Reading a nanobody interface on a GlcNAc-PI de-N-acetylase

Our target is GlcNAc-PI de-N-acetylase from Actinomycetes, an enzyme that removes an acetyl group from a sugar-lipid; the chain shown may be just one domain of it. The target sequence is: MTKVTVVSAHGLDWVWRTGGTILKYVKAGAEVTVVCLSMGERGESASAWAEPNQSAERVRAMRLAEAEKAAAVAGVELRTYDWGDYPMVIDDERRLEVVRLLRELRPDVVLTHGRRDPNNPDHVATARVVEDAAIWARAHGRLPESERFVVRQIHGYEPEFPEFCDFQPDTYIDISDVAEQKLEMMQCSQVQQFMIEVYEQRARYRAIMAGLLLDRKVTHAEAFERFLPAAGGLF

The site is mostly helical. Small nonpolar residues, Ala61, Leu64, Ala65, Ala72 and Val73, sit among charged ones, Glu57, Arg60, Glu68, Lys69 and Glu184. Beside them lie strand residues Lys3, Glu31, Glu77, Leu78, Arg79 and Thr80, and Gly75 in a loop.

The binder is a nanobody, numbered straight along its chain. The starting sequence is: QVQLVESGGGLVRTGGSLRLSCAASGSLSDEYVFKWYRQAPGLQREWIATILDDDPARYASSVEGRFTGSRENEETVYLYLNNLEPEDTAVYYCEVRDLLSGRSYWGQGTQVTVSS

The two are predicted to dock like this:
């Protein structure tokens, strides 16, 4: 059984950027775990902060409720940390926690943010900790009480502003058959409704390249860039 | 502060039915989500159902149409297992996520065994 781990900075990053790919894996019988390091309670919840006497704790609860609903629609396990946002600060202990997570989950595929995102430092911090933790997870001497693990695939999903982030997609996933269920996941959002149109249009745009590469009609696709080169005995 | 106890597991023949229950004790906030999981021997834990407060329950495709979740009251949920098959043999776990604190609480599980 294929194991997929998604590591996102905030509560719904994974919905927008890779929700279709997650649905494809679930439909194929894969075990998918989504890990949110925070809920985006401070920096990505503007409409919630319009309420008088609002607090980060209450916004976090609202965002967690959205993420739980989206996880139920997708049929995935949701794990969460409360590392805060704007900024997300990742010290050495938090890096080791991601090492433990990767060794526990033992994913065949990791999906996360891209390495470059001038618009959102929390996304960059998340990509960095995943990449560092994957390197450390293979080391015999780091956390030697647990069994080492080699992460073989890490893909960065598409940021909101791909040109600003110098996003260089090299992998396209045809999500045409799950596009309506992805829309249902996106509709779980109460505070980021405007993102629905952004990522619907994005998926239709990326379908052009996916259709060309697969030589078939593709209506919706999600794009990724690899962190790791491929290795094998053949192409 | 919150403890979960699953019950209702047992041995049943193929095609049989069981009702699992998950009872929470202690103080829960008004904002929480109950989930069901199962773990077969040698396999990873599988999510199978989420019981939402205001929305219909959601199910894994492997059990949809056969399993039904419902809430009896604020502290107790059920999972009805129908048309059981040998591959449904597993330990069934309940989780509650308190949405205010973000904490999850887990029960110790209840064994379901489906014989041919």
């Amino acid at each position: 059984m294929t194991k997929v781990t998604v590591v996102s900075a905030h509560g719904l990053d994974w919905v927008w950027r890779t929700g279709g790919t997650i649905l494809k894996y679930v439909k194929a019988g894969a075990e998918v775990t989504v890990v949110c390091l925070s809920m985006g309670e401070r920096g990505e919840s503007a409409s919630a902060w319009a309420e008088p006497n609002q607090s980060a704790e209450r916004v976090r609860a609202m965002r967690l409720a959205e993420a739980e609903k989206a996880a139920a629609v997708a049929g995935v396990e949701l794990r969460t940390y409360d590392w805060g946002d704007y900024p997300m600060v990742i010290d050495d202990e938090r890096r080791l926690e991601v090492v433990r997570l990767l060794r526990e989950l033992r994913p065949d595929v990791v999906l996360t943010h891209g390495r470059r995102d001038p618009n959102n430092p929390d996304h960059v911090a998340t990509a960095r900790v995943v990449e560092d933790a994957a390197i450390w997870a293979r080391a015999h001497g780091r956390l030697p009480e647990s069994e080492r693990f080699v992460v073989r695939q890490i893909h960065g999903y598409e940021p909101e502003f791909p040109e600003f982030c110098d996003f260089q997609p090299d992998t396209y996933i045809d999500i045409s058959d799950v596009a309506e269920q992805k829309l249902e996941m996106m509709q779980c959002s109460q505070v980021q409704q405007f993102m629905i149109e952004v990522y619907e249009q994005r998926a239709r745009y990326r379908a052009i390249m996916a259709g060309l590469l697969l030589d078939r009609k593709v209506t919706h696709a999600e794009a990724f860039e690899r962190f790791l080169p491929a290795a094998g005995g053949l192409f | 502060q919150v403890q979960l106890v699953e019950s209702g597991g047992g041995l049943v023949r193929t095609g049989g039915s069981l009702r699992l229950s998950c009872a929470a004790s202690g103080s829960l906030s008004d904002e929480y989500v109950f989930k069901w999981y199962r773990q077969a021997p040698g396999l990873q834990r599988e999510w199978i159902a989420t019981i939402l407060d205001d929305d219909p329950a959601r199910y894994a495709s492997s059990v949809e149409g056969r399993f039904t979740g419902s809430r009896e009251n604020e502290e107790t949920v059920y999972l009805y297992l129908n048309n059981l098959e040998p591959e449904d043999t597993a330990v069934y776990y309940c989780e509650v996520r308190d949405l205010l604190s973000g904490r999850s609480y887990w029960g110790q599980g209840t064994q379901v065994t489906v014989s041919s």

In its modelled complex, CDR1 Lys35 forms a salt bridge with target Glu68. In CDR2, Thr50 rests against Ala72, Asp55 pairs with Lys69, and Arg58 pairs with Glu184 while touching Ala72. In CDR3, Arg97 pairs with Glu68, contacts Leu64, and hydrogen-bonds to Thr80 and the backbone of Leu78. Leu99 sits against Leu64 and Ala65, and Leu100 touches Glu57 and makes a backbone hydrogen bond to Arg60. From the framework, Gln44 contacts Lys3 and Glu31, Arg45 pairs with Glu77 near Arg79, and Trp47 meets Gly75.

Everything I say about structure or binding comes from a prediction model; none of it was measured in a laboratory.

1. The first mutant is Y32H/F34M, two CDR1 substitutions. Neither Tyr32 nor Phe34 has a steady target contact. Benchmarked against the starting design, the Y32H/F34M variant is predicted to rank higher for binding, so we carry it forward. His32 and Met34 make no steady contact either, and Leu100 loses its touch on Glu57. The contacts don't explain the gain.

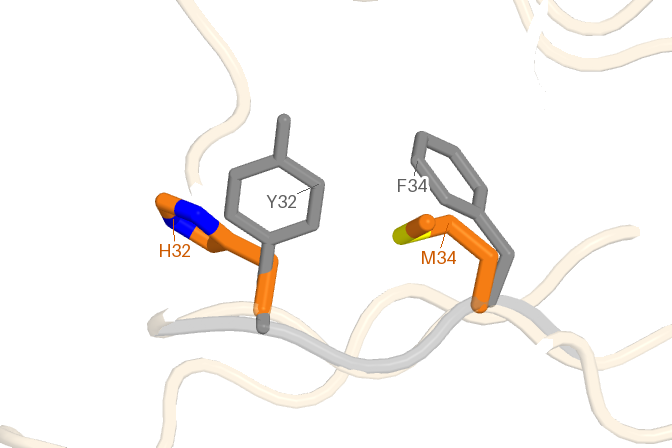
Close-up of Y32H/F34M, old side chains gray and new ones orange, with no target residue (blue elsewhere) close enough to be drawn. The close-ups each come from a single predicted structure, whose polar contacts are dashed; a bond that most other predictions lack is treated as absent in the text.

2. Next comes V33I/L99Y. In the best design so far, Val33 in CDR1 touches Glu68, and Leu99 in CDR3 sits against Leu64 and Ala65. The V33I/L99Y variant is a drop, predicted to bind the target far worse. The model settles on no dependable complex, so there are no new contacts to read. Perhaps tyrosine's larger, more polar side chain suits the Leu64 and Ala65 patch poorly, but the two substitutions aren't separated.

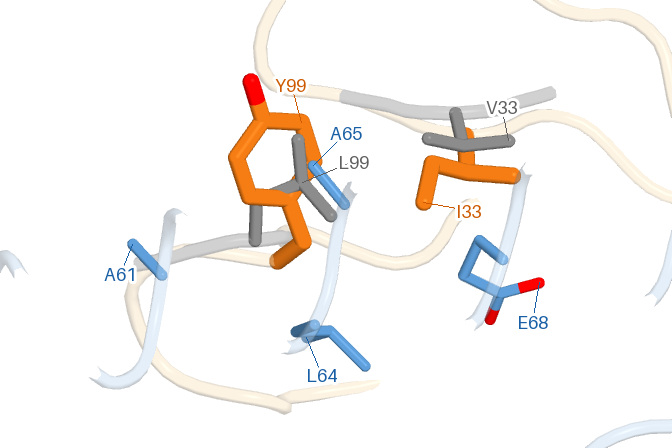
Close-up of V33I/L99Y with target residues Ala61, Leu64, Ala65 and Glu68.

3. Now L99Y/L100K, neighbors in CDR3. Leu99 has its contacts with Leu64 and Ala65; Leu100 offers a backbone hydrogen bond to Arg60. Against the target, the L99Y/L100K variant is predicted to perform far worse than the best design so far, which stays in place. Again no trustworthy pose emerges. Lys100 could bring positive charge towards Arg60, a plausible source of repulsion.

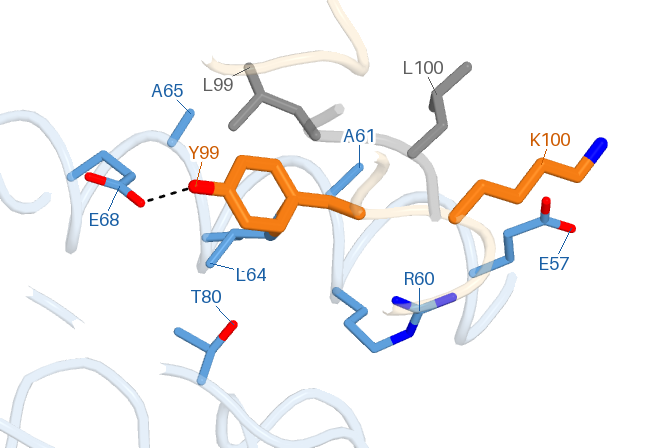
Close-up of L99Y/L100K with target residues including Glu57, Arg60, Leu64, Ala65 and Glu68.

4. The next mutant is R97I/L99F. Arg97 is busy: a salt bridge with Glu68, hydrogen bonds to Thr80 and the backbone of Leu78, and contact with Leu64. Leu99 covers Leu64 and Ala65. The R97I/L99F variant of this binder is, by prediction, a far weaker binder than the best design so far, and we set it aside. The new contacts can't be read with confidence. Isoleucine has no charge to pair with Glu68, which probably matters, though Phe99 may contribute.

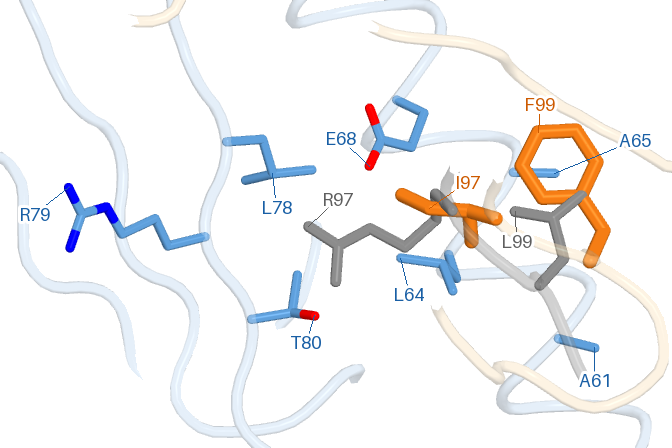
Close-up of R97I/L99F with target residues including Leu64, Ala65, Glu68, Leu78 and Thr80.

5. Here we have L52F/G102R. Leu52 in CDR2 only grazes Lys69, and Gly102 in CDR3 only grazes Leu64 and Thr80. Introduced into this binder, L52F/G102R is predicted to be a severe setback for binding, and it isn't kept. Yet Phe52 now contacts Glu68, Lys69 and Ala72, while Arg102 touches Leu64 and pairs with Asp82. Tyr37 loses Glu77, and Leu100 loses its bond to Arg60. Arg102 also lies near Arg60, so like charges may repel.

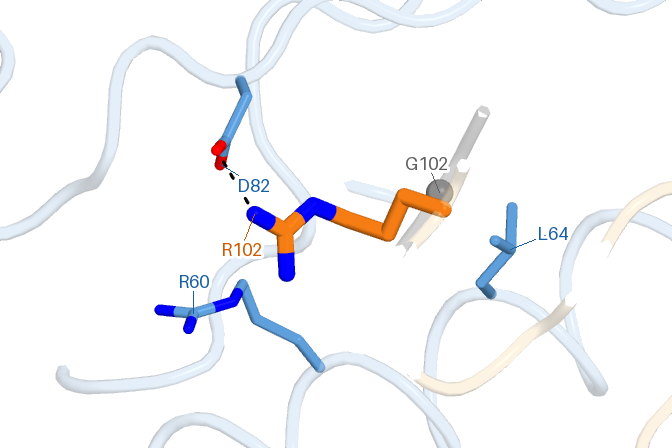
Close-up of G102R with target residues Arg60, Leu64 and Asp82.

6. This mutant is L52I/L99Y. Leu52 makes its slight contact with Lys69, and Leu99 its fuller one with Leu64 and Ala65. Benchmarked against the best design so far, the L52I/L99Y variant is predicted to rank far lower for binding, so nothing changes. No reliable pose is available. Ile52 is a mild swap, nonpolar for nonpolar, so Tyr99 looks the likelier culprit, but that is an inference.

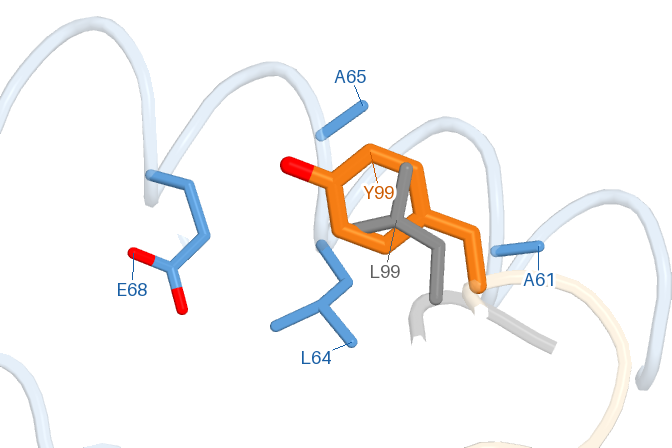
Close-up of L99Y with target residues Ala61, Leu64, Ala65 and Glu68.

7. Consider V33L/L52Q. Val33 touches Glu68, and Leu52 grazes Lys69. The V33L/L52Q variant is another one to drop: it is predicted to bind the target far worse. Leu33 still touches Glu68 and Gln52 still grazes Lys69. The one listed loss is Leu100's backbone hydrogen bond to Arg60, and these contacts don't account for so large a fall.

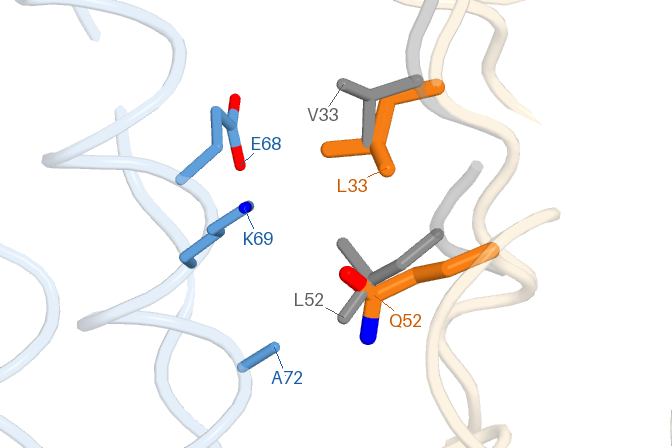
Close-up of V33L/L52Q with target residues Glu68, Lys69 and Ala72.

8. Next, R58V/L99K. Arg58 in CDR2 pairs with Glu184 and rests on Ala72 and Val73; Leu99 sits on Leu64 and Ala65. Against the target, the R58V/L99K variant is predicted to perform far worse than the best design so far, which we keep. The model gives no firm pose. Val58 can't form the salt bridge, and Lys99 would set a charge against a nonpolar patch; either could hurt.

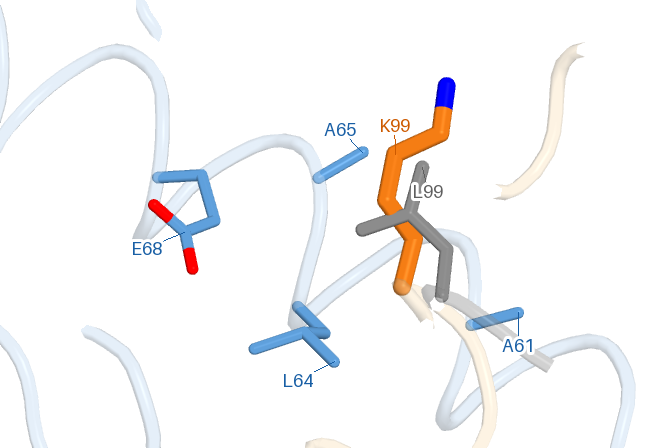
Close-up of L99K, laid onto the earlier design's pose, with target residues Ala61, Leu64, Ala65 and Glu68.

9. Now L52F/D53S, both in CDR2. Leu52 grazes Lys69, and Asp53 has no steady contact. The L52F/D53S variant of this binder is, by prediction, a stronger binder than the best design so far, and takes its place. Phe52 contacts Glu68, Lys69 and Ala72, while Ser53 stays free of steady contact. Trp47 gains Ala72, Asp55 gains contact with Lys69, and Tyr37 loses Glu77. The broader phenylalanine surface likely helps, though D53S may share the credit.

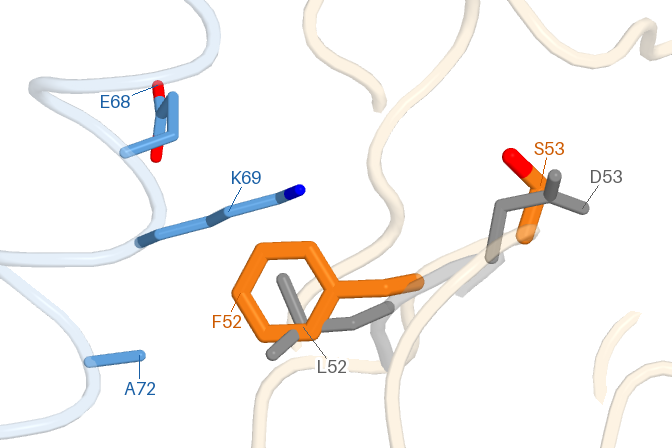
Close-up of L52F/D53S with target residues Glu68, Lys69 and Ala72.

10. The next mutant is K35R/R97Q. Lys35 and Arg97 both pair with Glu68, and Arg97 also contacts Leu64 and hydrogen-bonds to Thr80 and the backbone of Leu78. Introduced into this binder, K35R/R97Q is predicted to be a severe setback for binding, and we don't adopt it. The pose is too uncertain to read. Arg35 keeps its positive charge but Gln97 does not, so the loss at 97 is the more natural suspect.

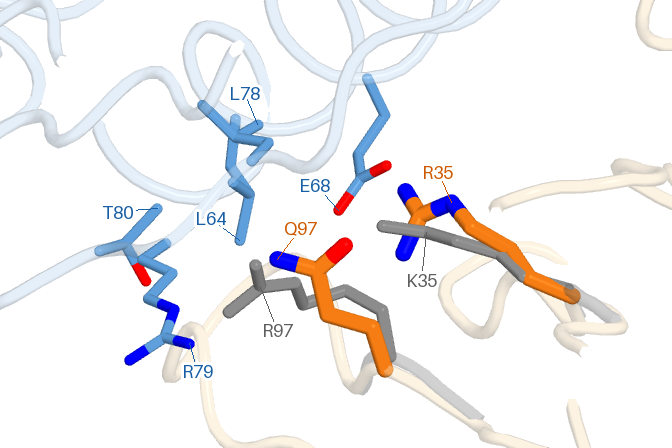
Close-up of K35R/R97Q, laid onto the earlier design's pose, with target residues Leu64, Glu68, Leu78, Arg79 and Thr80.

11. Here is K35S/D98W. Lys35 holds its salt bridge with Glu68, and Asp98 in CDR3 grazes Leu64. Benchmarked against the best design so far, the K35S/D98W variant is predicted to rank far lower for binding, and goes no further. The binder shifts on the target, and neither Ser35 nor Trp98 finds a steady contact. Thr50 loses Ala72 and Asp55 loses its contact with Lys69. Uncharged serine can't replace lysine's salt bridge, a likely part of the cost.

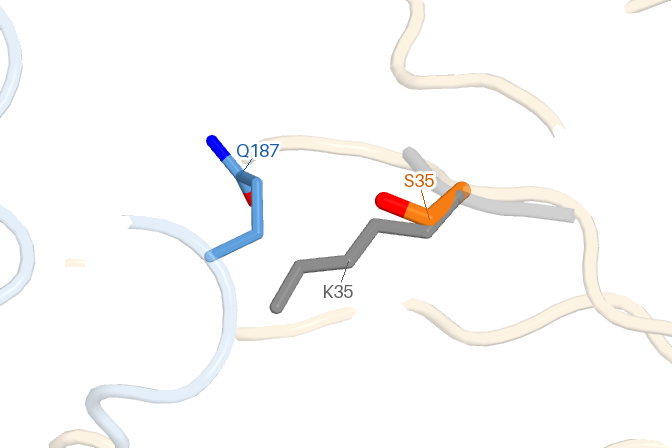
Close-up of K35S, with the old binder laid onto the new pose and target residue Gln187 drawn.

12. Next is T50S/L99W. Thr50 rests on Ala72, and Leu99 on Leu64 and Ala65. The T50S/L99W variant is a drop, predicted to bind the target worse, though not drastically so. Trp99 still covers Leu64 and Ala65, and Val33 gains Glu68, but Ser50 only brushes Ala72. Serine's smaller side chain may give up useful contact; tryptophan's bulk may also cost something.

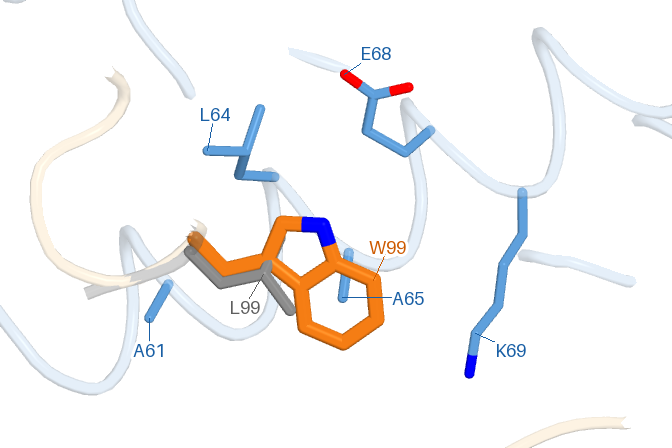
Close-up of L99W with target residues Ala61, Leu64, Ala65, Glu68 and Lys69.

13. This mutant is F52I/L99Y. Phe52 contacts Glu68, Lys69 and Ala72; Leu99 holds Leu64 and Ala65. Against the target, the F52I/L99Y variant is predicted to perform far worse than the best design so far, which stands. No pose is secure enough to interpret. Isoleucine gives up the aromatic ring, and Tyr99 has now fared badly with each partner tried, so both remain suspects.

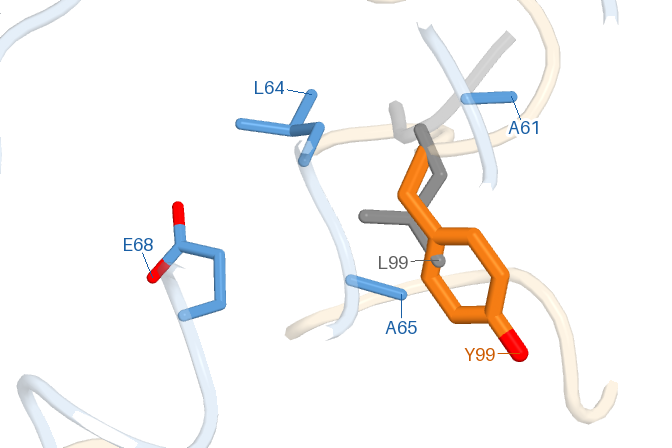
Close-up of L99Y with target residues Ala61, Leu64, Ala65 and Glu68.

14. Now R58E/R97A. Arg58 pairs with Glu184 and touches Ala72 and Val73. Arg97 pairs with Glu68, contacts Leu64, and hydrogen-bonds to Thr80 and the backbone of Leu78. The R58E/R97A variant of this binder is, by prediction, a far weaker binder than the best design so far, and we leave it behind. Its contacts can't be assigned. Glu58 would likely repel Glu184, and Ala97 has no charge for Glu68.

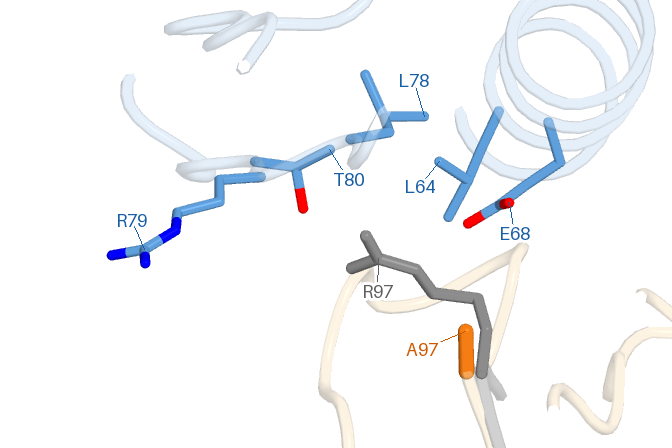
Close-up of R97A, laid onto the earlier design's pose, with target residues Leu64, Glu68, Leu78, Arg79 and Thr80.

15. Finally, T50K/D54N in CDR2. Thr50 rests on Ala72, and Asp54 forms a salt bridge with Lys69. Introduced into this binder, T50K/D54N is predicted to be a severe setback for binding, so it isn't carried forward. The model offers no dependable pose. Asn54 lacks the negative charge that pairs with Lys69, and Lys50 adds positive charge nearby; together they plausibly work against that lysine.

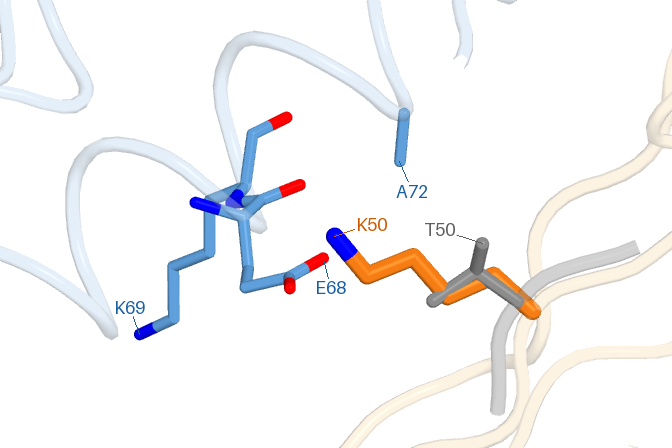
Close-up of T50K, laid onto the earlier design's pose, with target residues Glu68, Lys69 and Ala72.

The overall best is therefore the ninth mutant, carrying Y32H, F34M, L52F and D53S, and it is predicted to bind far better than the start. Its sequence is: QVQLVESGGGLVRTGGSLRLSCAASGSLSDEHVMKWYRQAPGLQREWIATIFSDDPARYASSVEGRFTGSRENEETVYLYLNNLEPEDTAVYYCEVRDLLSGRSYWGQGTQVTVSS

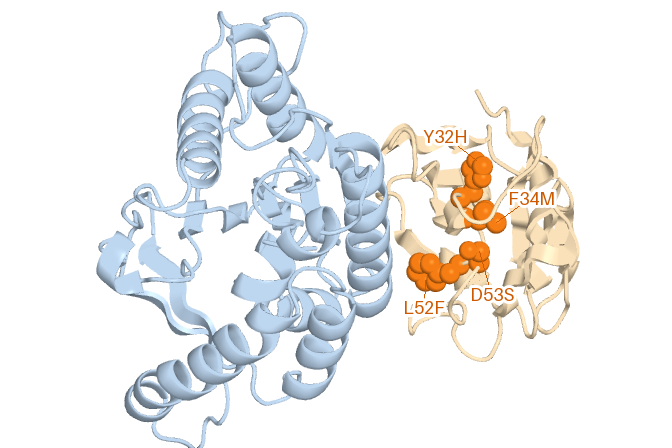
The whole final complex, target pale blue and binder pale orange, with the side chains that differ from the start as orange spheres.

So what does this target want from a binder? At 99, the predictions favor leucine against Leu64 and Ala65: tyrosine, phenylalanine, lysine and tryptophan all appear in weaker mutants, though never alone. At 97 they favor arginine, for Glu68, Leu64, Leu78 and Thr80; isoleucine, glutamine and alanine all fall in losing pairs. Keep lysine at 35 for Glu68 and arginine at 58 for Glu184. Keep acids at 54 and 55 for Lys69, although 55 is never varied. At 50, small threonine is favored over serine or lysine, again only in pairs.

Position 52 favors a broad aromatic, phenylalanine, at least alongside Ser53. The framework contacts of Gln44, Arg45 and Trp47 are untested, so leave them be. Avoid losing charge partners, placing charge against the Leu64 and Ala65 patch, or adding arginine at 102 near Arg60. And remember His32 and Met34: a predicted gain can come from residues that never steadily touch the target.